A binding site that mixes exposed hydrocarbon with charge poses a chemical problem: a partner has to cover the greasy patches without stranding charged groups away from water. The site here belonged to an ATP-dependent RNA helicase from Chromatiaceae, possibly a single domain of it, and the binder was an antibody Fv. All structures and outcomes were computed rather than measured, so the effects on binding are predictions, untested by experiment.

The target sequence was: MRDDSIFDSDPILSRLDPQTIQQRLGTLIRAYLHTRSRIIARVVVRHIDGLCCHPGFHASPEERCVYRRLSREWRVLAELA

The starting antibody was: VH: QVQLVQSGGGLVKPGGSLRLSCAASGFTFDVYLDSWIRQAPGKGLEWVSDIVGDGSNTEYADFVKGRLTISRDNVKNSMYLHMNSLRVEDTAVYYCARRDYDIAVWGQGTLVTVSA VL: EIVMTQSPGTLSLSPGETATLSCRASQMVNKKYGAWYQQRRGQAPRLLIYGGSNRYTDTPDRFRGSGSGTDFILTISRLEPEDFAVYYCQYFSKNGSTFGQGTKLEIK

The two are predicted to dock like this:
């Protein structure tokens, strides 16, 4: 099944400033490291993707490449891939 | 397990004000959005307002026009709907919700009646 | 602004039959944000289907959802007496939630 929804703005996260998403992402990663919860890993993936698709997120091609790689790594932890 | 318990509501005259309360219990790691949805007697569901879990963003249906205000108290794990300049057409059962894209958790509903 | 239009408005069937409820969005939508709710008389709505086609916890397997493009379909096989209720579709977007007007499933 091919799903192109990853390129659409997240309807909740797009309401937040990119900086707020980044702060929440840090908190979620720390929570994952403490709990190893797959549910938290899925929320991490959602925040990475939501940040990358955010209309207010202005990142260089190099920064976007880092976030794409991070998303792929976290999808493995969340078992989404 | 998250549960939502509502309070407030009642009978008020047109132009009056009310505050609806919704207390949450339980915990999840999901991204949260608190919402109010209403249902006029014999009618369908109508979205009223959303607030993001940290309180930084609110959205309102067009019919609200500044008369209804959503707020959140994260210490009490509660949300509120402040209702002002009420009209007869605001008569409805008001549901609070804690949600993501979809609404898995609904409050029990609170009736607001606006009548002369 | 997205409008969700449900059909039919009322569906009269007998227990054991199959109900098909449809919901059409006014434009192309992402099914990930589509949902179906059941509301029995005097109760709060409850989530049945999320993501267009995924059964929520405790939703019986006789409930099946599908969605693509502008169309969402809810199929209820082998109708039970408790299934006679009102059903709402919902689409969630950055501009808020939009509900369909409801389909009443009533006993014939």
């Amino acid at each position: 099944m091919r799903d192109d929804s990853i390129f659409d703005s997240d309807p909740i996260l797009s309401r937040l400033d990119p900086q707020t998403i980044q702060q929440r992402l840090g908190t979620l990663i720390r929570a994952y490291l403490h709990t190893r919860s797959r549910i938290i890993a899925r929320v991490v993936v959602r925040h990475i993707d939501g940040l990358c698709c955010h209309p207010g997120f202005h990142a260089s091609p190099e920064e976007r490449c880092v976030y794409r790689r991070l998303s792929r790594e976290w999808r493995v932890l969340a078992e989404l891939a | 397990q998250v549960q939502l318990v509502q309070s407030g509501g009642g009978l008020v005259k047109p132009g009056g004000s009310l505050r609806l309360s919704c207390a949450a219990s339980g915990f999840t790691f999901d991204v949260y959005l608190d919402s109010w949805i209403r249902q006029a007697p014999g009618k369908g569901l109508e979205w009223v307002s959303d607030i993001v879990g940290d309180g930084s963003n609110t959205e309102y249906a067009d019919f609200v026009k500044g008369r209804l205000t959503i707020s959140r108290d994260n210490v009490k794990n509660s949300m509120y709907l402040h209702m002002n300049s009420l009209r007869v057409e605001d008569t409805a059962v008001y549901y609070c919700a804690r949600r993501d894209y979809d609404i898995a958790v609904w409050g029990q509903g609170t009736l607001v009646t606006v009548s002369a | 602004e997205i409008v969700m239009t449900q059909s039919p408005g009322t569906l009269s069937l007998s227990p054991g039959e199959t109900a098909t409820l449809s919901c059409r969005a006014s434009q192309m939508v992402n099914k990930k944000y589509g949902a179906w709710y059941q509301q029995r008389r005097g109760q709060a709505p409850r989530l049945l289907i999320y993501g267009g086609s995924n059964r929520y916890t405790d939703t019986p397997d006789r409930f099946r959802g599908s969605g693509s493009g502008t169309d969402f379909i809810l199929t209820i096989s082998r109708l039970e007496p408790e299934d006679f209720a009102v059903y709402y579709c919902q689409y969630f977007s950055k501009n808020g939630s939009t509900f369909g007007q409801g389909t009443k499933l009533e006993i014939k």

Antibody residues are marked VH or VL and numbered sequentially along each chain, and unmarked residues belong to the target. At the outset, VH Tyr101 in CDR-H3 hydrogen-bonded to Asp10 and Arg46 and lay against Pro11 and Ile12. VH Asp50 paired with Arg15, VH Asp100 paired with Arg46, and VL side chains gathered around Pro11.

The first mutant, VH Gly55 to Asp with VL Lys94 to Ser, scored above the starting design. In CDR-L3, the lysine had rested on Pro11, whereas the serine met Arg15. Position 55 in CDR-H2 made no lasting contact either way. Elsewhere, VH Asp30 gained Val43 and a salt bridge to Arg46, and VH Val31 reached Leu16. These new contacts may account for the gain, though neither mutation was tested alone. Both were kept, making this the running best.

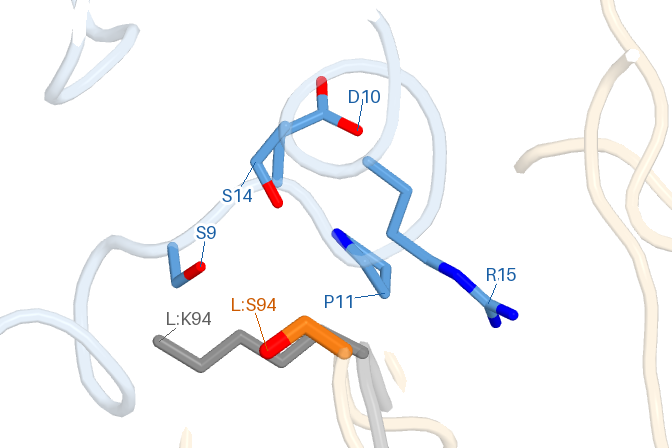
VL Lys94 to Ser near Pro11 and Arg15, with the old side chain gray, the new one orange and target residues blue. In every panel, a dashed line is a polar contact in that particular model; the text goes by what most predictions agree on, which may be fewer bonds.

VH Val31 to Pro with VH Tyr101 to Phe scored far below the running best. The valine, in CDR-H1, had nestled among Ile12, Leu13, Leu16 and Arg24, and the tyrosine had hydrogen-bonded to Asp10. The mutant could not be placed reliably on the target. Proline restricts the backbone and phenylalanine lacks the hydroxyl, so either might have contributed.

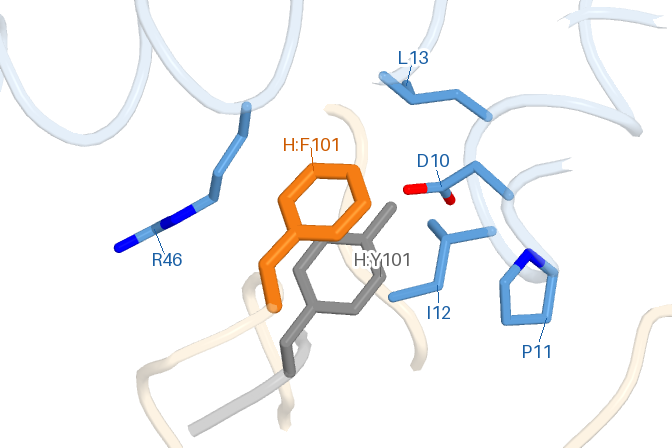
VH Tyr101 to Phe beside Asp10, Pro11, Ile12 and Arg46.

Pairing VH Phe29 to Gly with VH Glu59 to Asp was predicted to be very harmful. The CDR-H1 ring had covered Leu28 and Ile40, while the CDR-H2 glutamate only grazed Arg15. No dependable complex emerged, but leaving a hydrophobic patch bare seemed the likelier cost.

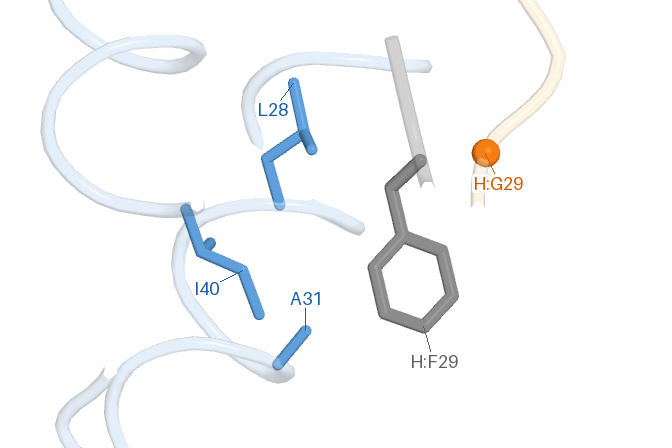
VH Phe29 to Gly near Leu28 and Ile40, with the mutant overlaid on the earlier pose.

VH Phe29 to Trp and VL Tyr33 to Lys together scored far below the running best, leaving the binding mode uncertain. The CDR-L1 tyrosine had lain against Ser9 and Pro11 and hydrogen-bonded to the Ser9 backbone. A flexible, charged lysine would poorly replace that flat surface, and tryptophan may have been too bulky beside Leu28 and Ile40.

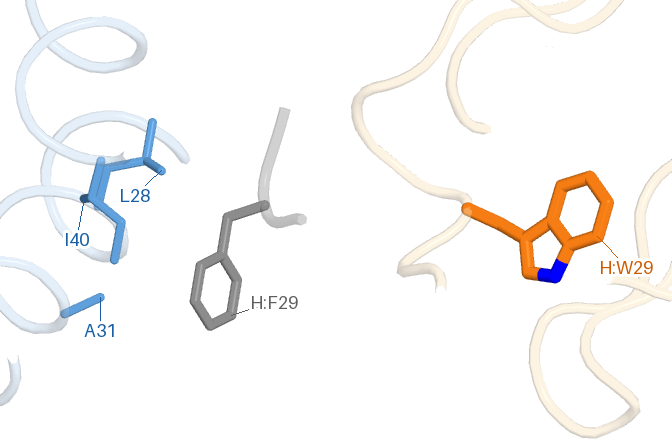
VH Phe29 to Trp near Leu28 and Ile40, superimposed on the earlier pose.

In CDR-H2, VH Gly53 to Ser with VH Asn57 to Arg was predicted to be helpful. Position 53 gave up a faint touch on Leu16, and position 57 traded a backbone hydrogen bond with Arg15 for packing against it. Arginines can stack despite their like charges. VH Phe29 added Val43, VH Leu33 added Arg15, and VH Tyr101 bonded to the Leu13 backbone. Meanwhile, VH Asp100 and VH Asp102 lost their salt bridges to Arg46, and VL Asn30 lost a bond to the Phe7 backbone. The gain may have come from this wider resettling, and the mutant became the running best.

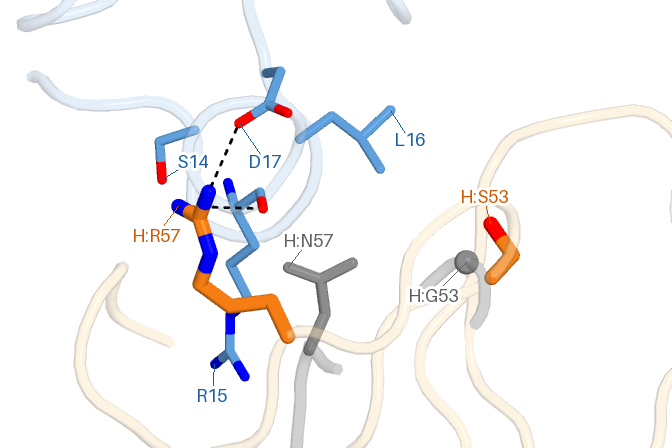
VH Asn57 to Arg and VH Gly53 to Ser beside Ser14, Arg15 and Leu16.

VH Phe29 to Tyr with VH Tyr101 to Leu was predicted to be harmless, but brought no gain and was not kept. The new tyrosine held Leu28 and Ile40, left Val43 and made a backbone hydrogen bond with Arg24. The leucine touched only Pro11, giving up both hydrogen bonds, while VL Tyr33 regained its bond to Ser9. Gains may have offset losses. The hydroxyl of VH Tyr101 thus looked dispensable here, casting more suspicion on the earlier proline.

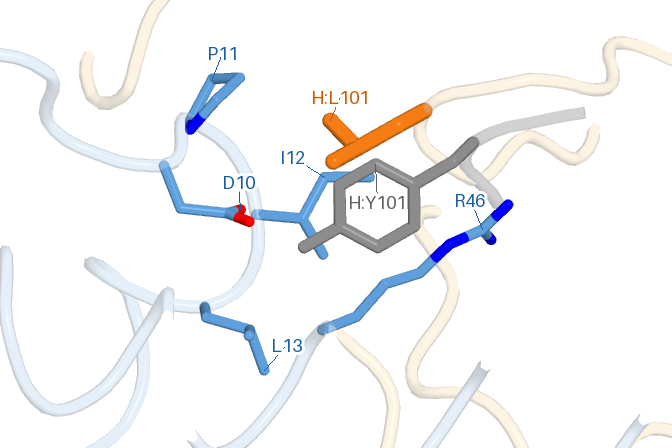
VH Tyr101 to Leu among Asp10, Pro11, Ile12 and Arg46.

The mutant with VH Arg57 to Trp and VL Phe92 to Tyr scored below the running best. Tryptophan still leaned on Arg15, and the CDR-L3 tyrosine added Ile12 to the existing Pro11 contact. VH Ser56 bonded to the Arg15 backbone, and VH Asp102 again paired with Arg46. These added contacts did not explain the decline.

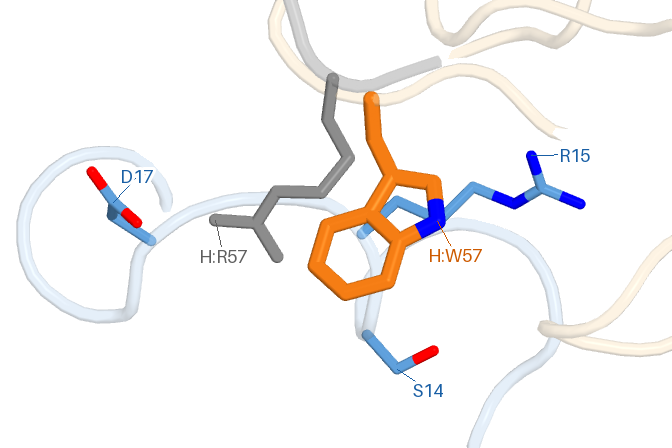
VH Arg57 to Trp near Ser14, Arg15 and Asp17.

For VH Leu33 to Gly with VH Asp102 to Thr, the predicted effect was severely harmful, and no convincing complex was found. The CDR-H1 leucine had spanned Ile12 and Arg15, whereas the CDR-H3 aspartate only brushed Arg46. Glycine probably left a hollow in the middle of the interface, though the threonine may have contributed.

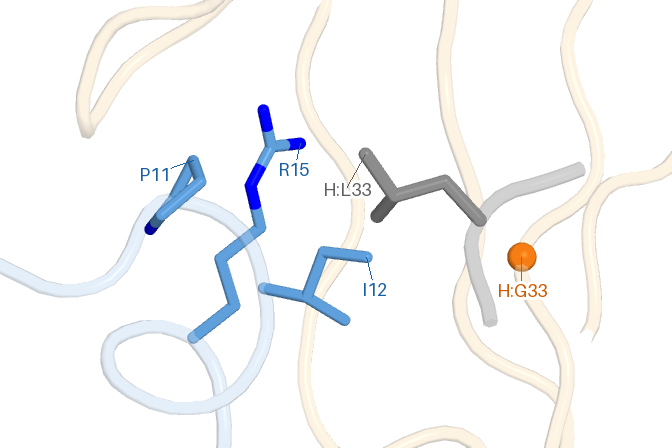
VH Leu33 to Gly near Ile12 and Arg15, overlaid on the earlier pose.

VH Asp100 to Ser, with VL Ser94 to Lys, scored about level with the running best and was set aside. Position 100 skimmed Ile12 before and after. The restored lysine turned glancing contacts into packing on Ile6, Ser9 and Ser14, and made a backbone hydrogen bond with Arg15. However, VH Arg57 came close to the like charge of Arg15, and VH Tyr101 lost its Leu13 bond, perhaps cancelling any benefit.

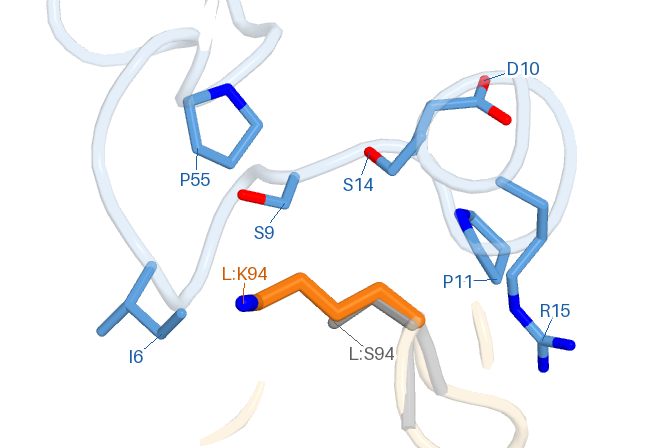
VL Ser94 to Lys near Ile6, Ser9, Ser14 and Arg15.

Combining VH Asp54 to Glu and VL Tyr33 to Phe was predicted to be strongly harmful. The CDR-H2 aspartate had touched Leu16 and formed a salt bridge with Arg24, but glutamate held neither. Phenylalanine stayed on Pro11. The Val43 contact of VH Phe29 and the Leu13 bond of VH Tyr101 vanished, and VH Arg57 again approached the charge of Arg15. With the same charge, one extra methylene may have been enough to misplace the carboxylate.

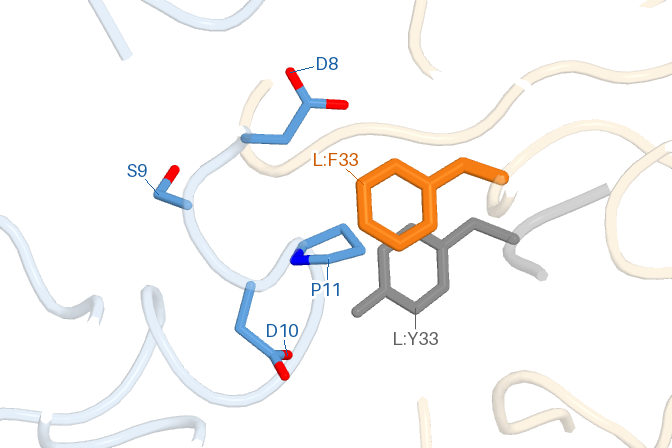
VL Tyr33 to Phe beside Asp8, Ser9, Asp10 and Pro11.

VH Asp30 to Pro plus VH Glu59 to Gly scored far below the running best, with no trustworthy placement. The CDR-H1 aspartate had rested on Val43 and paired with Arg46, while the glutamate had scarcely reached Arg15. Proline removed that charge and may have distorted the loop. Still, both mutants that altered VH Glu59 fared badly, so an indirect role for it remained possible.

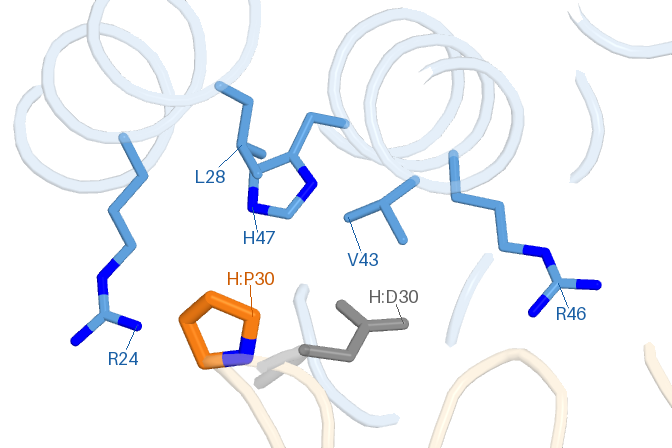
VH Asp30 to Pro near Val43 and Arg46.

Predictions for VH Asp50 to Val with VL Phe92 to Tyr pointed to a very harmful pair, and the model settled on no clear arrangement. The CDR-H2 aspartate had neutralized Arg15, which valine cannot do. Since the same tyrosine beside Pro11 had appeared in a milder setback, the lost salt bridge was the stronger suspect.

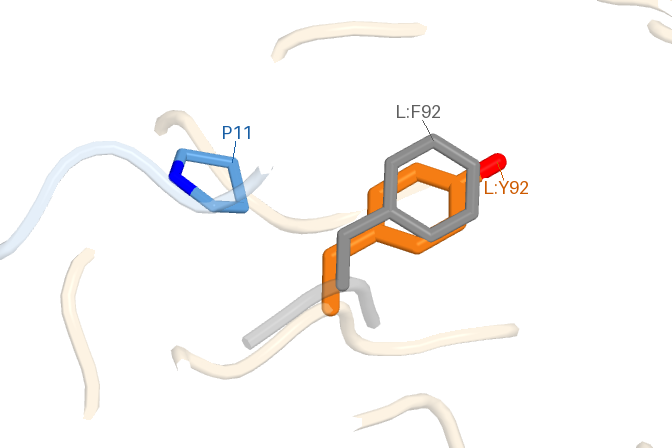
VL Phe92 to Tyr beside Pro11, superimposed on the earlier pose.

With VH Val31 to Phe and VH Arg57 to Asn, the antibody scored far below the running best. The ring left the valine's niche by Ile12 and Leu13, keeping Arg24 and reaching His47. Neighboring VH Asp30 lost both Val43 and Arg46, and VH Tyr101 lost its Leu13 bond. The asparagine still touched Arg15, so crowding at position 31 seemed the more plausible cause.

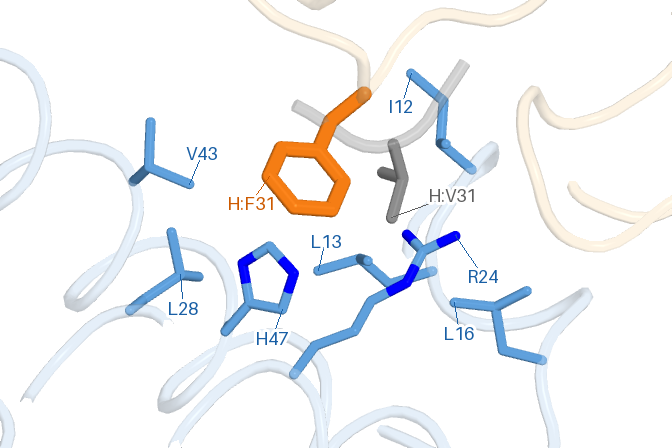
VH Val31 to Phe among Ile12, Leu13, Arg24 and His47.

VH Asp54 to Leu with VL Gln27 to Gly was predicted to be highly harmful. The antibody shifted, and the leucine landed on Leu70, abandoning Leu16 and Arg24. VH Phe29 slipped off Leu28, and the Leu13 bond broke. The CDR-L1 glutamine had offered only a fleeting touch on Phe7, so this result, like the glutamate one, suggested that the short acid helped position the antibody.

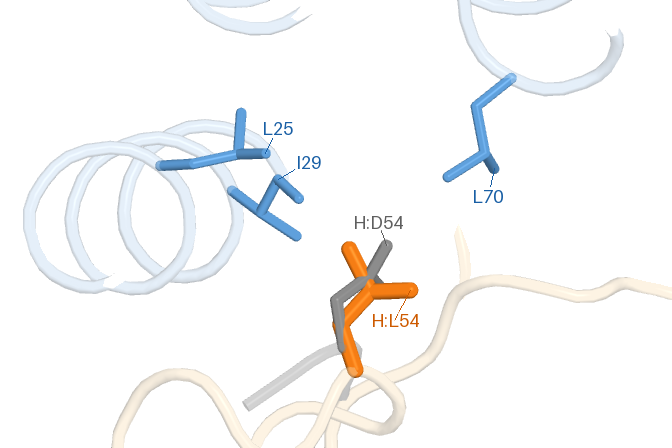
VH Asp54 to Leu near Leu25, Ile29 and Leu70, with the old binder overlaid on the new pose.

VH Asp100 to Ser together with VL Phe92 to Leu scored above the running best and replaced it. The serine remained at the fringe of Ile12, while the leucine covered Ile12 as well as Pro11. Tyrosine had reached both residues too, so any advantage of leucine presumably lay in its smaller, branched, nonpolar shape. Neither mutation was isolated, however.

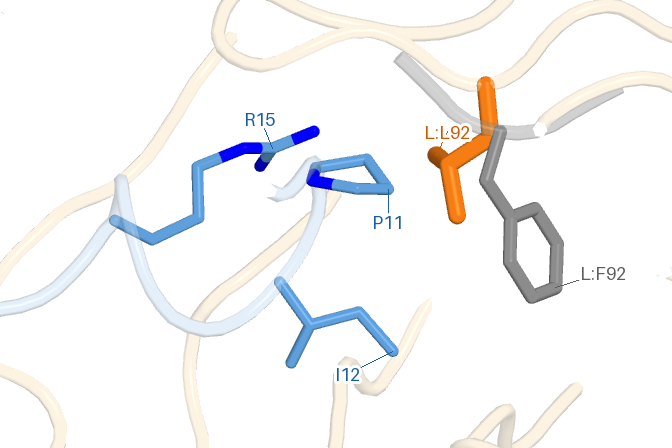
VL Phe92 to Leu beside Pro11, Ile12 and Arg15.

The pair VH Asp30 to Ser and VL Ser93 to Asp was predicted to be harmful. The serine only hovered near Arg24, Val43 and Arg46, without the salt bridge. In CDR-L3, position 93 kept its backbone hydrogen bond with Arg15 and VL Ser94 gained a bond to Ser14, but VH Tyr101 let go of Asp10. As with proline, losing the acid opposite Arg46 offered a likely explanation.

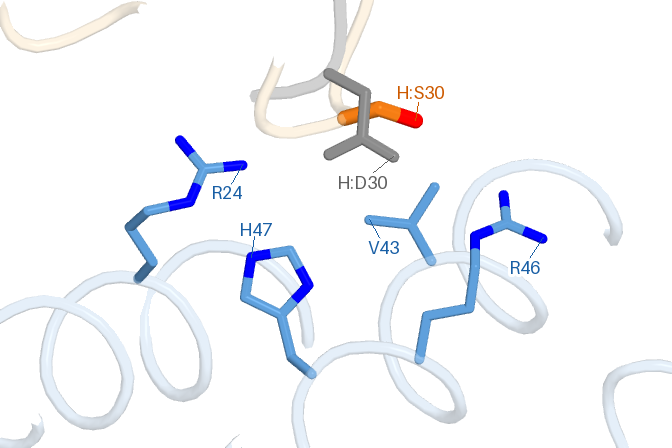
VH Asp30 to Ser near Arg24, Val43 and Arg46.

The best design overall therefore carried VH Gly53 to Ser, Gly55 to Asp, Asn57 to Arg and Asp100 to Ser, with VL Phe92 to Leu and Lys94 to Ser. It scored far above the start, with moderate confidence in its modeled interface.

Its sequence was: VH: QVQLVQSGGGLVKPGGSLRLSCAASGFTFDVYLDSWIRQAPGKGLEWVSDIVSDDSRTEYADFVKGRLTISRDNVKNSMYLHMNSLRVEDTAVYYCARRSYDIAVWGQGTLVTVSA VL: EIVMTQSPGTLSLSPGETATLSCRASQMVNKKYGAWYQQRRGQAPRLLIYGGSNRYTDTPDRFRGSGSGTDFILTISRLEPEDFAVYYCQYLSSNGSTFGQGTKLEIK

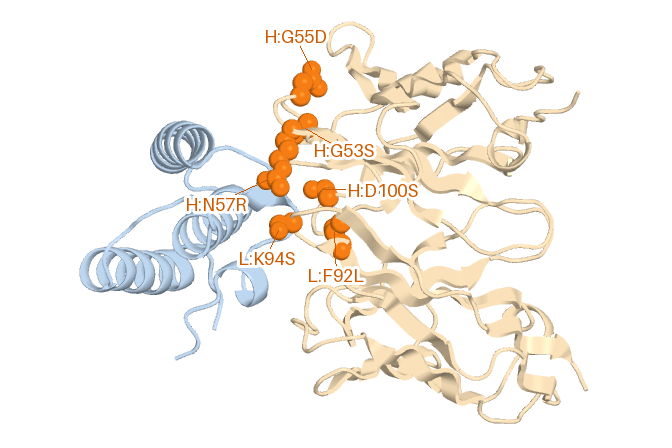
The final complex, with the target pale blue, the binder pale orange and side chains that differ from the start as orange spheres.

Read with the caution that paired mutations demand, the predictions favored short acids facing the target's arginines: VH Asp50 for Arg15, VH Asp30 for Arg46, and VH Asp54 near Arg24, although the final model retained only its Leu16 contact. They favored compact hydrophobic side chains at VH Val31, VH Leu33 and VL Leu92 over Pro11, Ile12, Leu13 and Leu16. A phenylalanine or tyrosine at VH position 29 suited Ile40, and VL Tyr33 suited Pro11. VH Arg57 lay along Arg15, while VH Tyr101 made many contacts yet appeared replaceable in one pairing. The predictions argued against prolines in CDR-H1, glycines in place of packing side chains, oversized rings at VH positions 29 and 31, and lengthening or removing those short acids.